A binder at this site faces a mixed chemical problem. The target, an MGMT family protein from Corynebacterium pygosceleis, presents short helices and loops in which acidic side chains lie among hydrophobic ones and exposed backbone. A partner has to cover the greasy parts without leaving polar groups stranded from water.

Target sequence: MRRLRRASASIPEGMWASYGDVGAAIGTGARAVGTMLATGAGFTGAHRILRADGTVSEGFRWADDGDDRDPRSLLVAEGVVFTGAGRAARICRMEVDELRALISAPSPPG

The binder is a nanobody of 113 residues, numbered sequentially rather than by an antibody scheme.

Starting design: DVQLQASGGGSVQAGGSLRLSCVASQNVSSFSFMGWYRQVPGSQRERVALIYGERTFYAGSVEGRFTISRDNAKNSIYLQMNNLKPEDSAVYYCRAVRSGEYWGQGTQVTVSS

All structures and binding effects described here are computed, and none is measured.

## Variant 1: F57Y and G100T

The binder's Phe57, in CDR2, rests against the target's Glu98 and Leu102, while its Gly100, in CDR3, shares a backbone hydrogen bond with the target's Ala77. The bottom line on F57Y with G100T is far poorer predicted binding. No reliable pose emerges. Threonine may crowd the close backbone approach that glycine allows, but this pair cannot separate the two mutations. The starting design remains the running best.

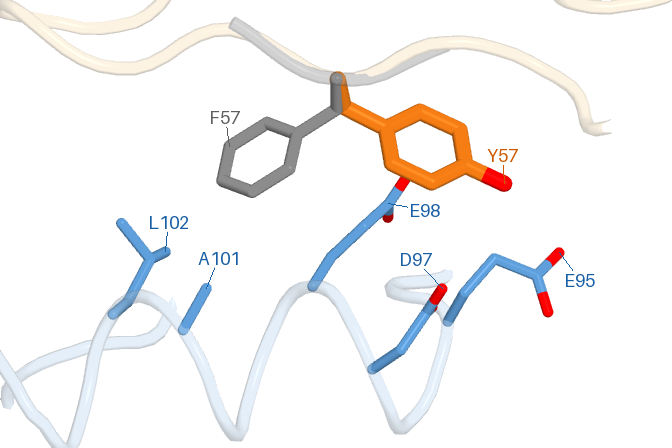
F57Y, laid onto the earlier design's pose near the target's Glu98 and Leu102, with the old side chain gray, the new one orange and target residues blue. Here and below, any dashes link polar atoms that lie close in one sampled model; a bond that most other predictions lack is treated as absent in the text.

## Variant 2: S99L

Ser99, in the binder's CDR3, only grazes the target's Glu13, Ala77 and Glu78. Carrying S99L, the binder is predicted to bind worse than the running best. Leucine merely brushes Glu13 and Ala77, so it probably brings hydrophobic bulk to an acidic area with little packing in return. Serine stays.

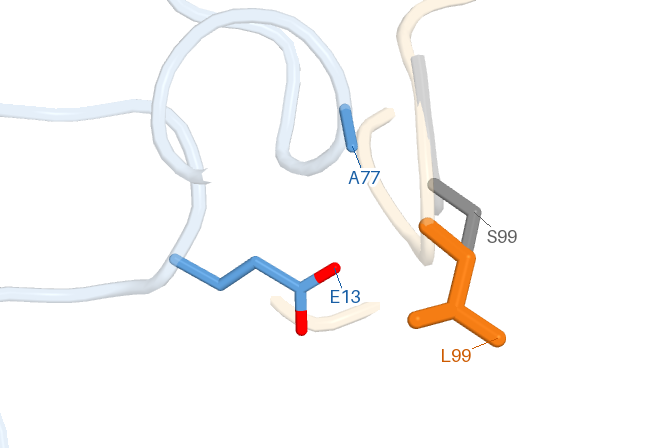
S99L beside the target's Glu13 and Ala77.

## Variant 3: Y52D and V97P

The binder's Tyr52, in CDR2, lies against the target's Pro12 and Leu102. Its Val97, in CDR3, lightly touches the target's Glu13, Gly14, Glu78 and Gly79. The modelled interaction between the target and the Y52D, V97P variant suffers.

Asp52 keeps Pro12 but loses Leu102, and Pro97 skims only Glu13 and Glu78. The binder's Phe33 and Arg98 gain packing and a salt bridge, respectively, with Glu13, but its Gly100 loses the bond to Ala77. A charge beside a hydrophobic patch and a proline constraining CDR3 are both plausible costs. Neither mutation is kept.

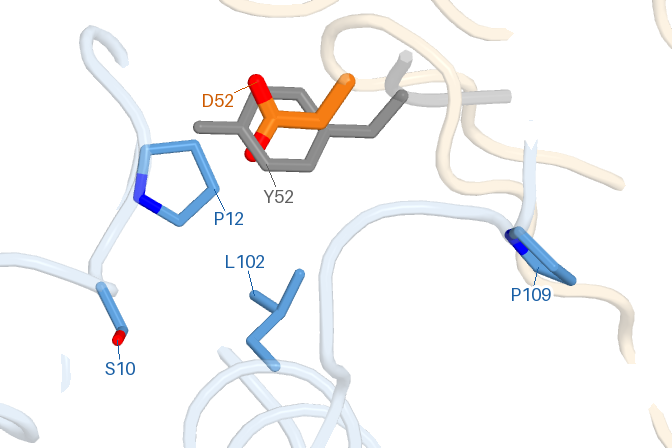
Y52D with the target's Ser10, Pro12 and Leu102.

## Variant 4: F33L and G53Q

Phe33, in the binder's CDR1, covers the target's Gly14 and Met15, while Gly53, in CDR2, has no consistent contact. Binding-wise, the F33L, G53Q variant is predicted to be improved, and it becomes the running best.

Leu33 sits against Pro12 and Met15, and Gln53 just reaches the target's Leu102. The binder's Arg95 gains a hydrogen bond to the Gly14 backbone, and its Val97 and Glu101 settle against the target's Glu13 and Gly79, respectively. Its Ser32 loses a bond to the Glu13 backbone, and its Arg55 leaves Leu102. A smaller residue at 33 may let CDR3 seat more closely, although either mutation could be responsible.

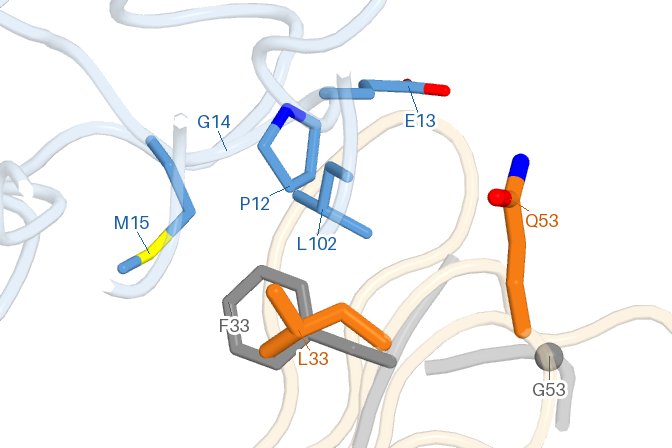
F33L and G53Q with the target's Pro12, Glu13, Gly14, Met15 and Leu102.

## Variant 5: V97M

The binder's Val97 now packs against the target's Glu13. The bottom line on V97M is much poorer predicted binding. Methionine makes only glancing contact with the target's Glu13, Gly14, Glu78 and Gly79. A long, flexible chain probably fits this spot less well than a compact one branched at the beta carbon. Valine is retained.

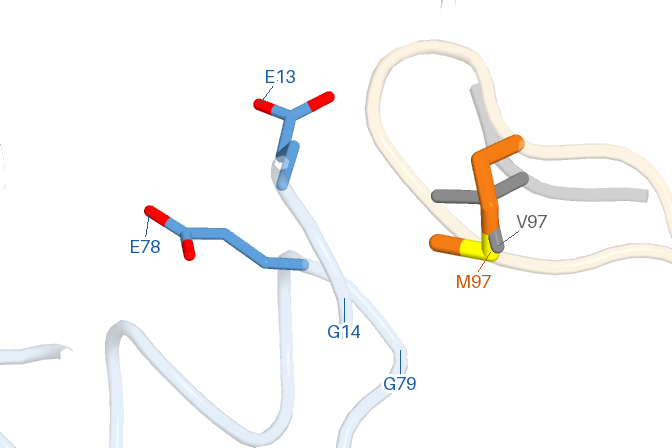
V97M among the target's Glu13, Gly14, Glu78 and Gly79.

## Variant 6: G100V

The binder's Gly100 bonds backbone to backbone with the target's Ala77. Carrying G100V, the binder is expected to bind far worse than the running best. The hydrogen bond disappears, and valine hardly meets the target's Ala77 and Glu78, though the binder's Arg55 gains contact with the target's Ala101. This single mutation suggests that a side chain here either obstructs the approach or disfavors the loop shape it requires. Glycine stays.

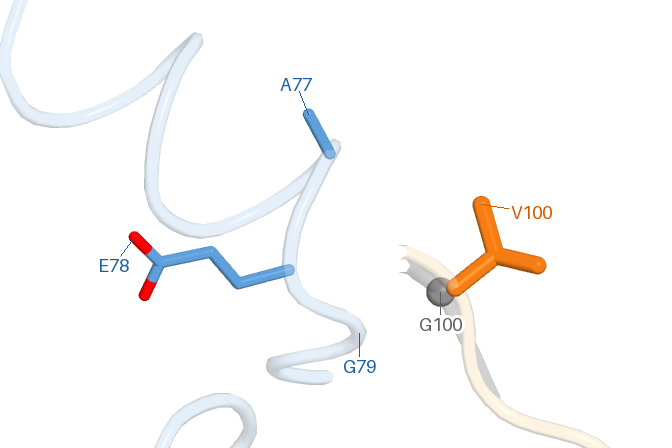
G100V near the target's Ala77, Glu78 and Gly79.

## Variant 7: V97I

This mutation adds one carbon to the binder's Val97, which leans on the target's Glu13. The predicted interaction between the target and the V97I variant is essentially unaffected. Isoleucine holds Glu13 and also reaches the target's Gly14. It shares valine's beta branch, which methionine lacks, so shape seems to matter more than hydrophobicity alone. The running best keeps valine.

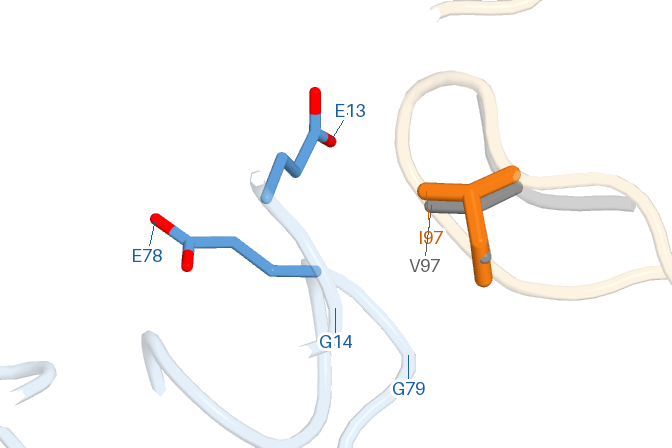
V97I among the target's Glu13, Gly14, Glu78 and Gly79.

## Variant 8: Y52P and G100F

The binder's Tyr52 spans the target's Pro12 and Leu102, and its Gly100 bonds to the target's Ala77 backbone. Binding-wise, the Y52P, G100F variant is severely impaired in the prediction. It cannot be placed on the target with confidence. Bulk at 100 could suffice, given the valine result, but proline also removes an aromatic surface and may distort CDR2. Both mutations are dropped.

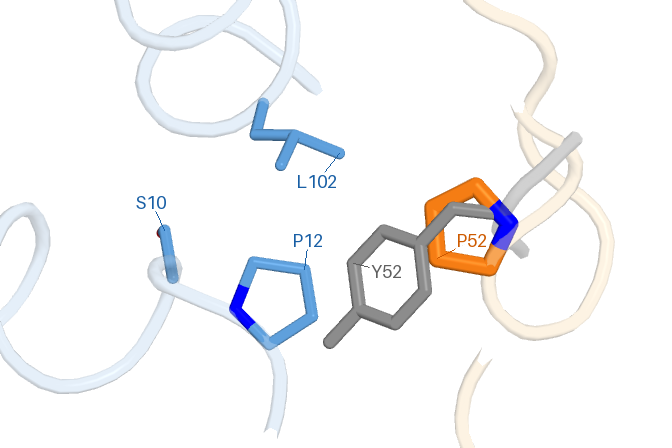
Y52P with the target's Ser10, Pro12 and Leu102.

## Variant 9: E101Q

Glu101, in the binder's CDR3, lies against the target's Gly79. The bottom line on E101Q is improved predicted binding, making this the running best. Glutamine makes the same contact, so the contacts do not explain the gain. Charge may: the mutation preserves shape while removing a negative charge near a surface that includes the target's Glu78.

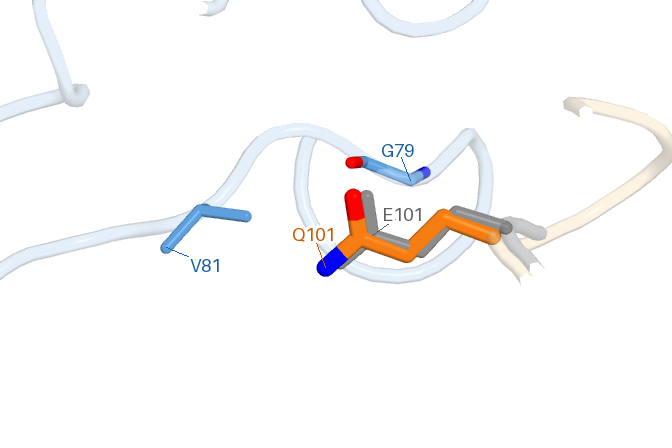
E101Q beside the target's Gly79 and Val81.

## Variant 10: Y52M and R98Y

The binder's Tyr52 still covers the target's Pro12 and Leu102, while its Arg98, in CDR3, grazes the target's Glu13. Carrying Y52M and R98Y, the binder is predicted to bind much worse than the running best. There is no trustworthy pose to inspect. Losing a flat ring at 52 or a positive charge near Glu13 could each contribute, and neither mutation is carried forward.

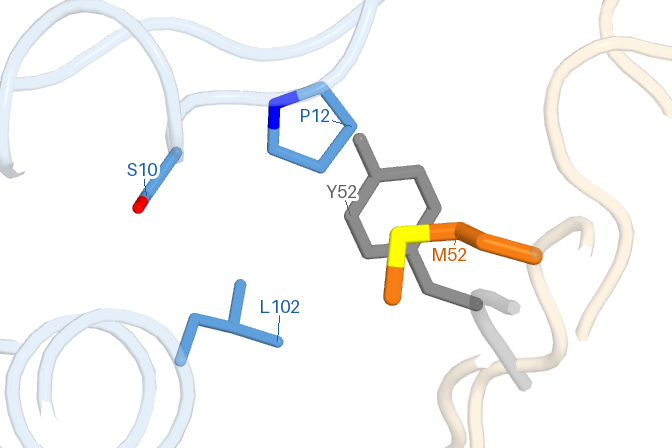
Y52M with the target's Ser10, Pro12 and Leu102.

## Variant 11: Y52F and S99T

The binder's Tyr52 contacts the target's Pro12 and Leu102, and its Ser99 now donates a backbone hydrogen bond to the target's Glu13. The computed interaction between the target and the Y52F, S99T variant suffers. All of these contacts survive, leaving the decline unexplained. The missing hydroxyl at 52 or the extra methyl at 99 may matter, and both original residues stay.

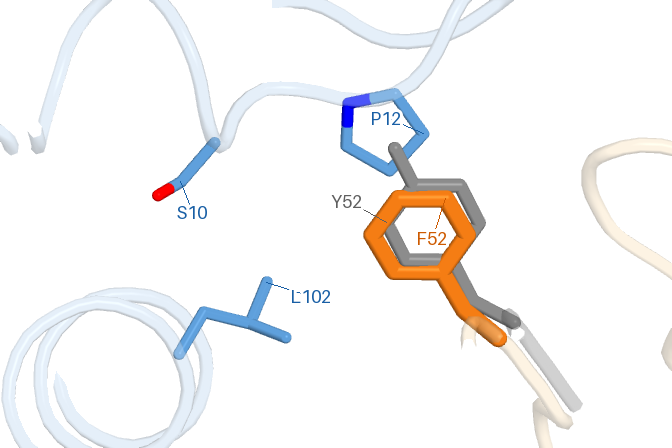
Y52F with the target's Ser10, Pro12 and Leu102.

## Variant 12: L33N

The binder's Leu33 nestles against the target's Pro12 and Met15. Binding-wise, the L33N variant is predicted to be improved, and it takes over as the running best.

Asparagine trades that packing for a hydrogen bond to the target's Glu13 backbone. The binder's Arg47 and Leu50 pick up the target's Met15 and Met94, respectively, and its Tyr52 bonds to the target's Ser10 backbone. The likely lesson is that a small amide can satisfy exposed backbone while neighboring residues supply the hydrophobic contact.

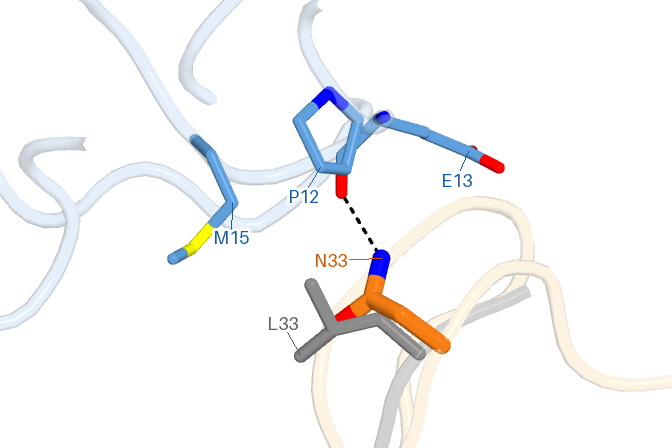
L33N with the target's Pro12, Glu13 and Met15.

## Variant 13: R55I and R95Y

Arg55, in the binder's CDR2, lies along the target's Ala101 and Ala105. Arg95, in its CDR3, hydrogen bonds to the backbone of the target's Gly14 and Gly79. The bottom line on R55I with R95Y is far poorer predicted binding. No dependable pose is found. Tyrosine is unlikely to reproduce arginine's bridge between two target loops, and the pair also removes two positive charges facing an acidic site. Both arginines remain.

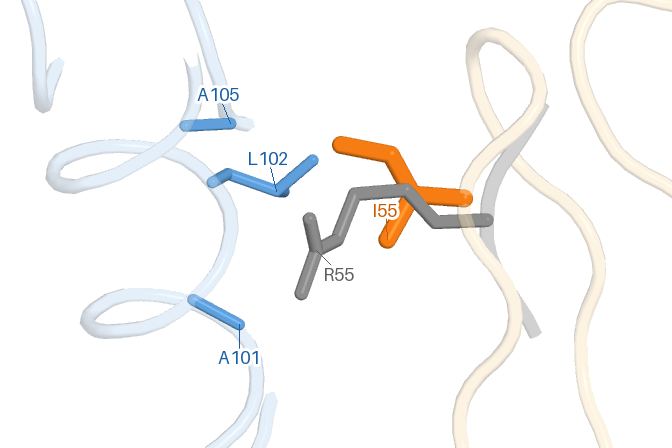
R55I near the target's Ala101, Leu102 and Ala105.

## Variant 14: R55I and F57Y

The binder's Arg55 touches the target's Ala101 and Ala105, and its Phe57 touches the target's Glu98 and Leu102. Carrying R55I and F57Y, the binder is expected to bind worse than the running best, so neither is adopted.

Ile55 meets Leu102 and Ala105, while Tyr57 leaves Leu102 for the target's Asp97 and Glu98. The binder's Ser32, Asn33 and Arg45 gain packing, but its Leu50 loses the target's Met94 and its Tyr52 loses the bond to the target's Ser10. CDR2 seems to shift unfavorably. Still, a pose survives, hinting that G100T and R95Y were the more disruptive partners in variants 1 and 13.

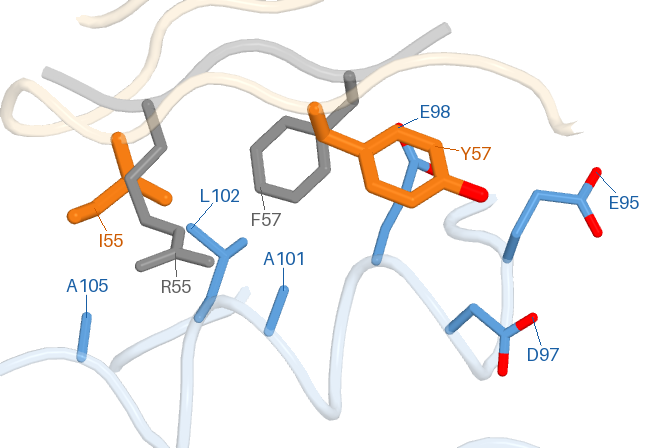
F57Y and R55I with the target's Asp97, Glu98, Ala101, Leu102 and Ala105.

## Variant 15: G100L

The binder's Gly100 now forms backbone hydrogen bonds with the target's Ala77 and Glu78. The predicted interaction between the target and the G100L variant suffers greatly. Leucine loses those bonds and only skims both residues. New contacts, from the binder's Ser32 to the target's Glu13 and its Gln101 to the target's Gly79 backbone, do not compensate. As with valine, there appears to be no room for the side chain, and glycine stays.

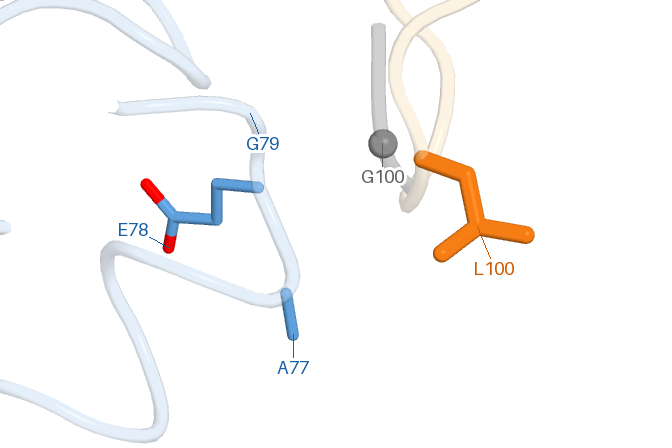
G100L near the target's Ala77, Glu78 and Gly79.

## Variant 16: S99G

The binder's Ser99 bonds through its backbone to the target's Glu13. Binding-wise, the S99G variant is about unchanged in the prediction. Glycine preserves the bond, although the binder's Arg55 loses the target's Ala101. The serine side chain seems dispensable, whereas both variants with larger residues here fared worse. Serine is kept.

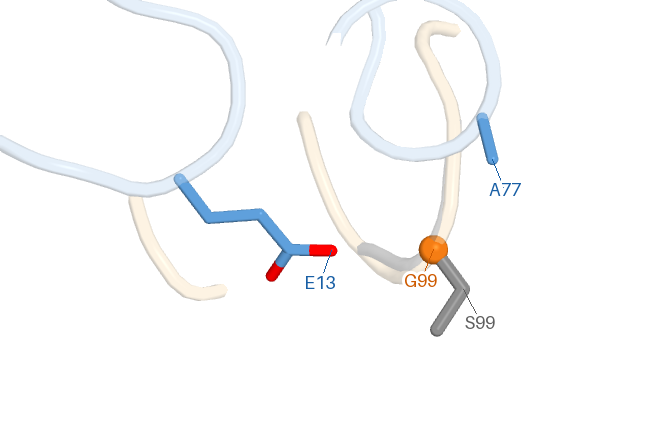
S99G beside the target's Glu13 and Ala77.

## What this target wants

The best design overall is variant 12, which differs from the start by F33N, G53Q and E101Q. It is predicted to bind far better than the starting design, with a confidently modelled interface.

Final design: DVQLQASGGGSVQAGGSLRLSCVASQNVSSFSNMGWYRQVPGSQRERVALIYQERTFYAGSVEGRFTISRDNAKNSIYLQMNNLKPEDSAVYYCRAVRSGQYWGQGTQVTVSS

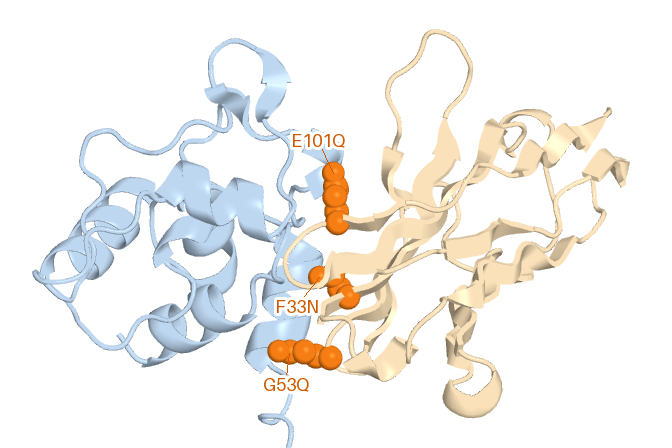
The final complex, with the target pale blue, the binder pale orange and side chains that differ from the start as orange spheres.

The predictions favor a binder that satisfies the target's exposed loop backbone. The binder's Asn33 bonds to the target's Glu13, its Arg95 bridges Gly14 and Gly79, and its Gly100 pairs with Ala77 and Glu78. Around these, the binder does best with a beta-branched valine or isoleucine at 97, a small serine or glycine at 99, and neutral glutamine rather than glutamate at 101.

The favored design also covers the target's hydrophobic surface. Its Tyr52 and Phe57 share the target's Leu102, its Leu50 meets Met15 and Met94, and its Arg55 lies along Ala101 and Ala105. From the framework, its Tyr37 and Trp103 cover the target's Ile91, and its Arg47 forms a salt bridge with the target's Glu98. The case for keeping binder residues 52, 55, 57 and 95 rests on paired mutations, and Gln53 is never tested alone, so these preferences are less certain.

Above all, the predictions argue against replacing the binder's Gly100, followed by methionine at 97 and bulk at 99. At these loops they favor compact residues and well-placed hydrogen bonds over added hydrophobic size.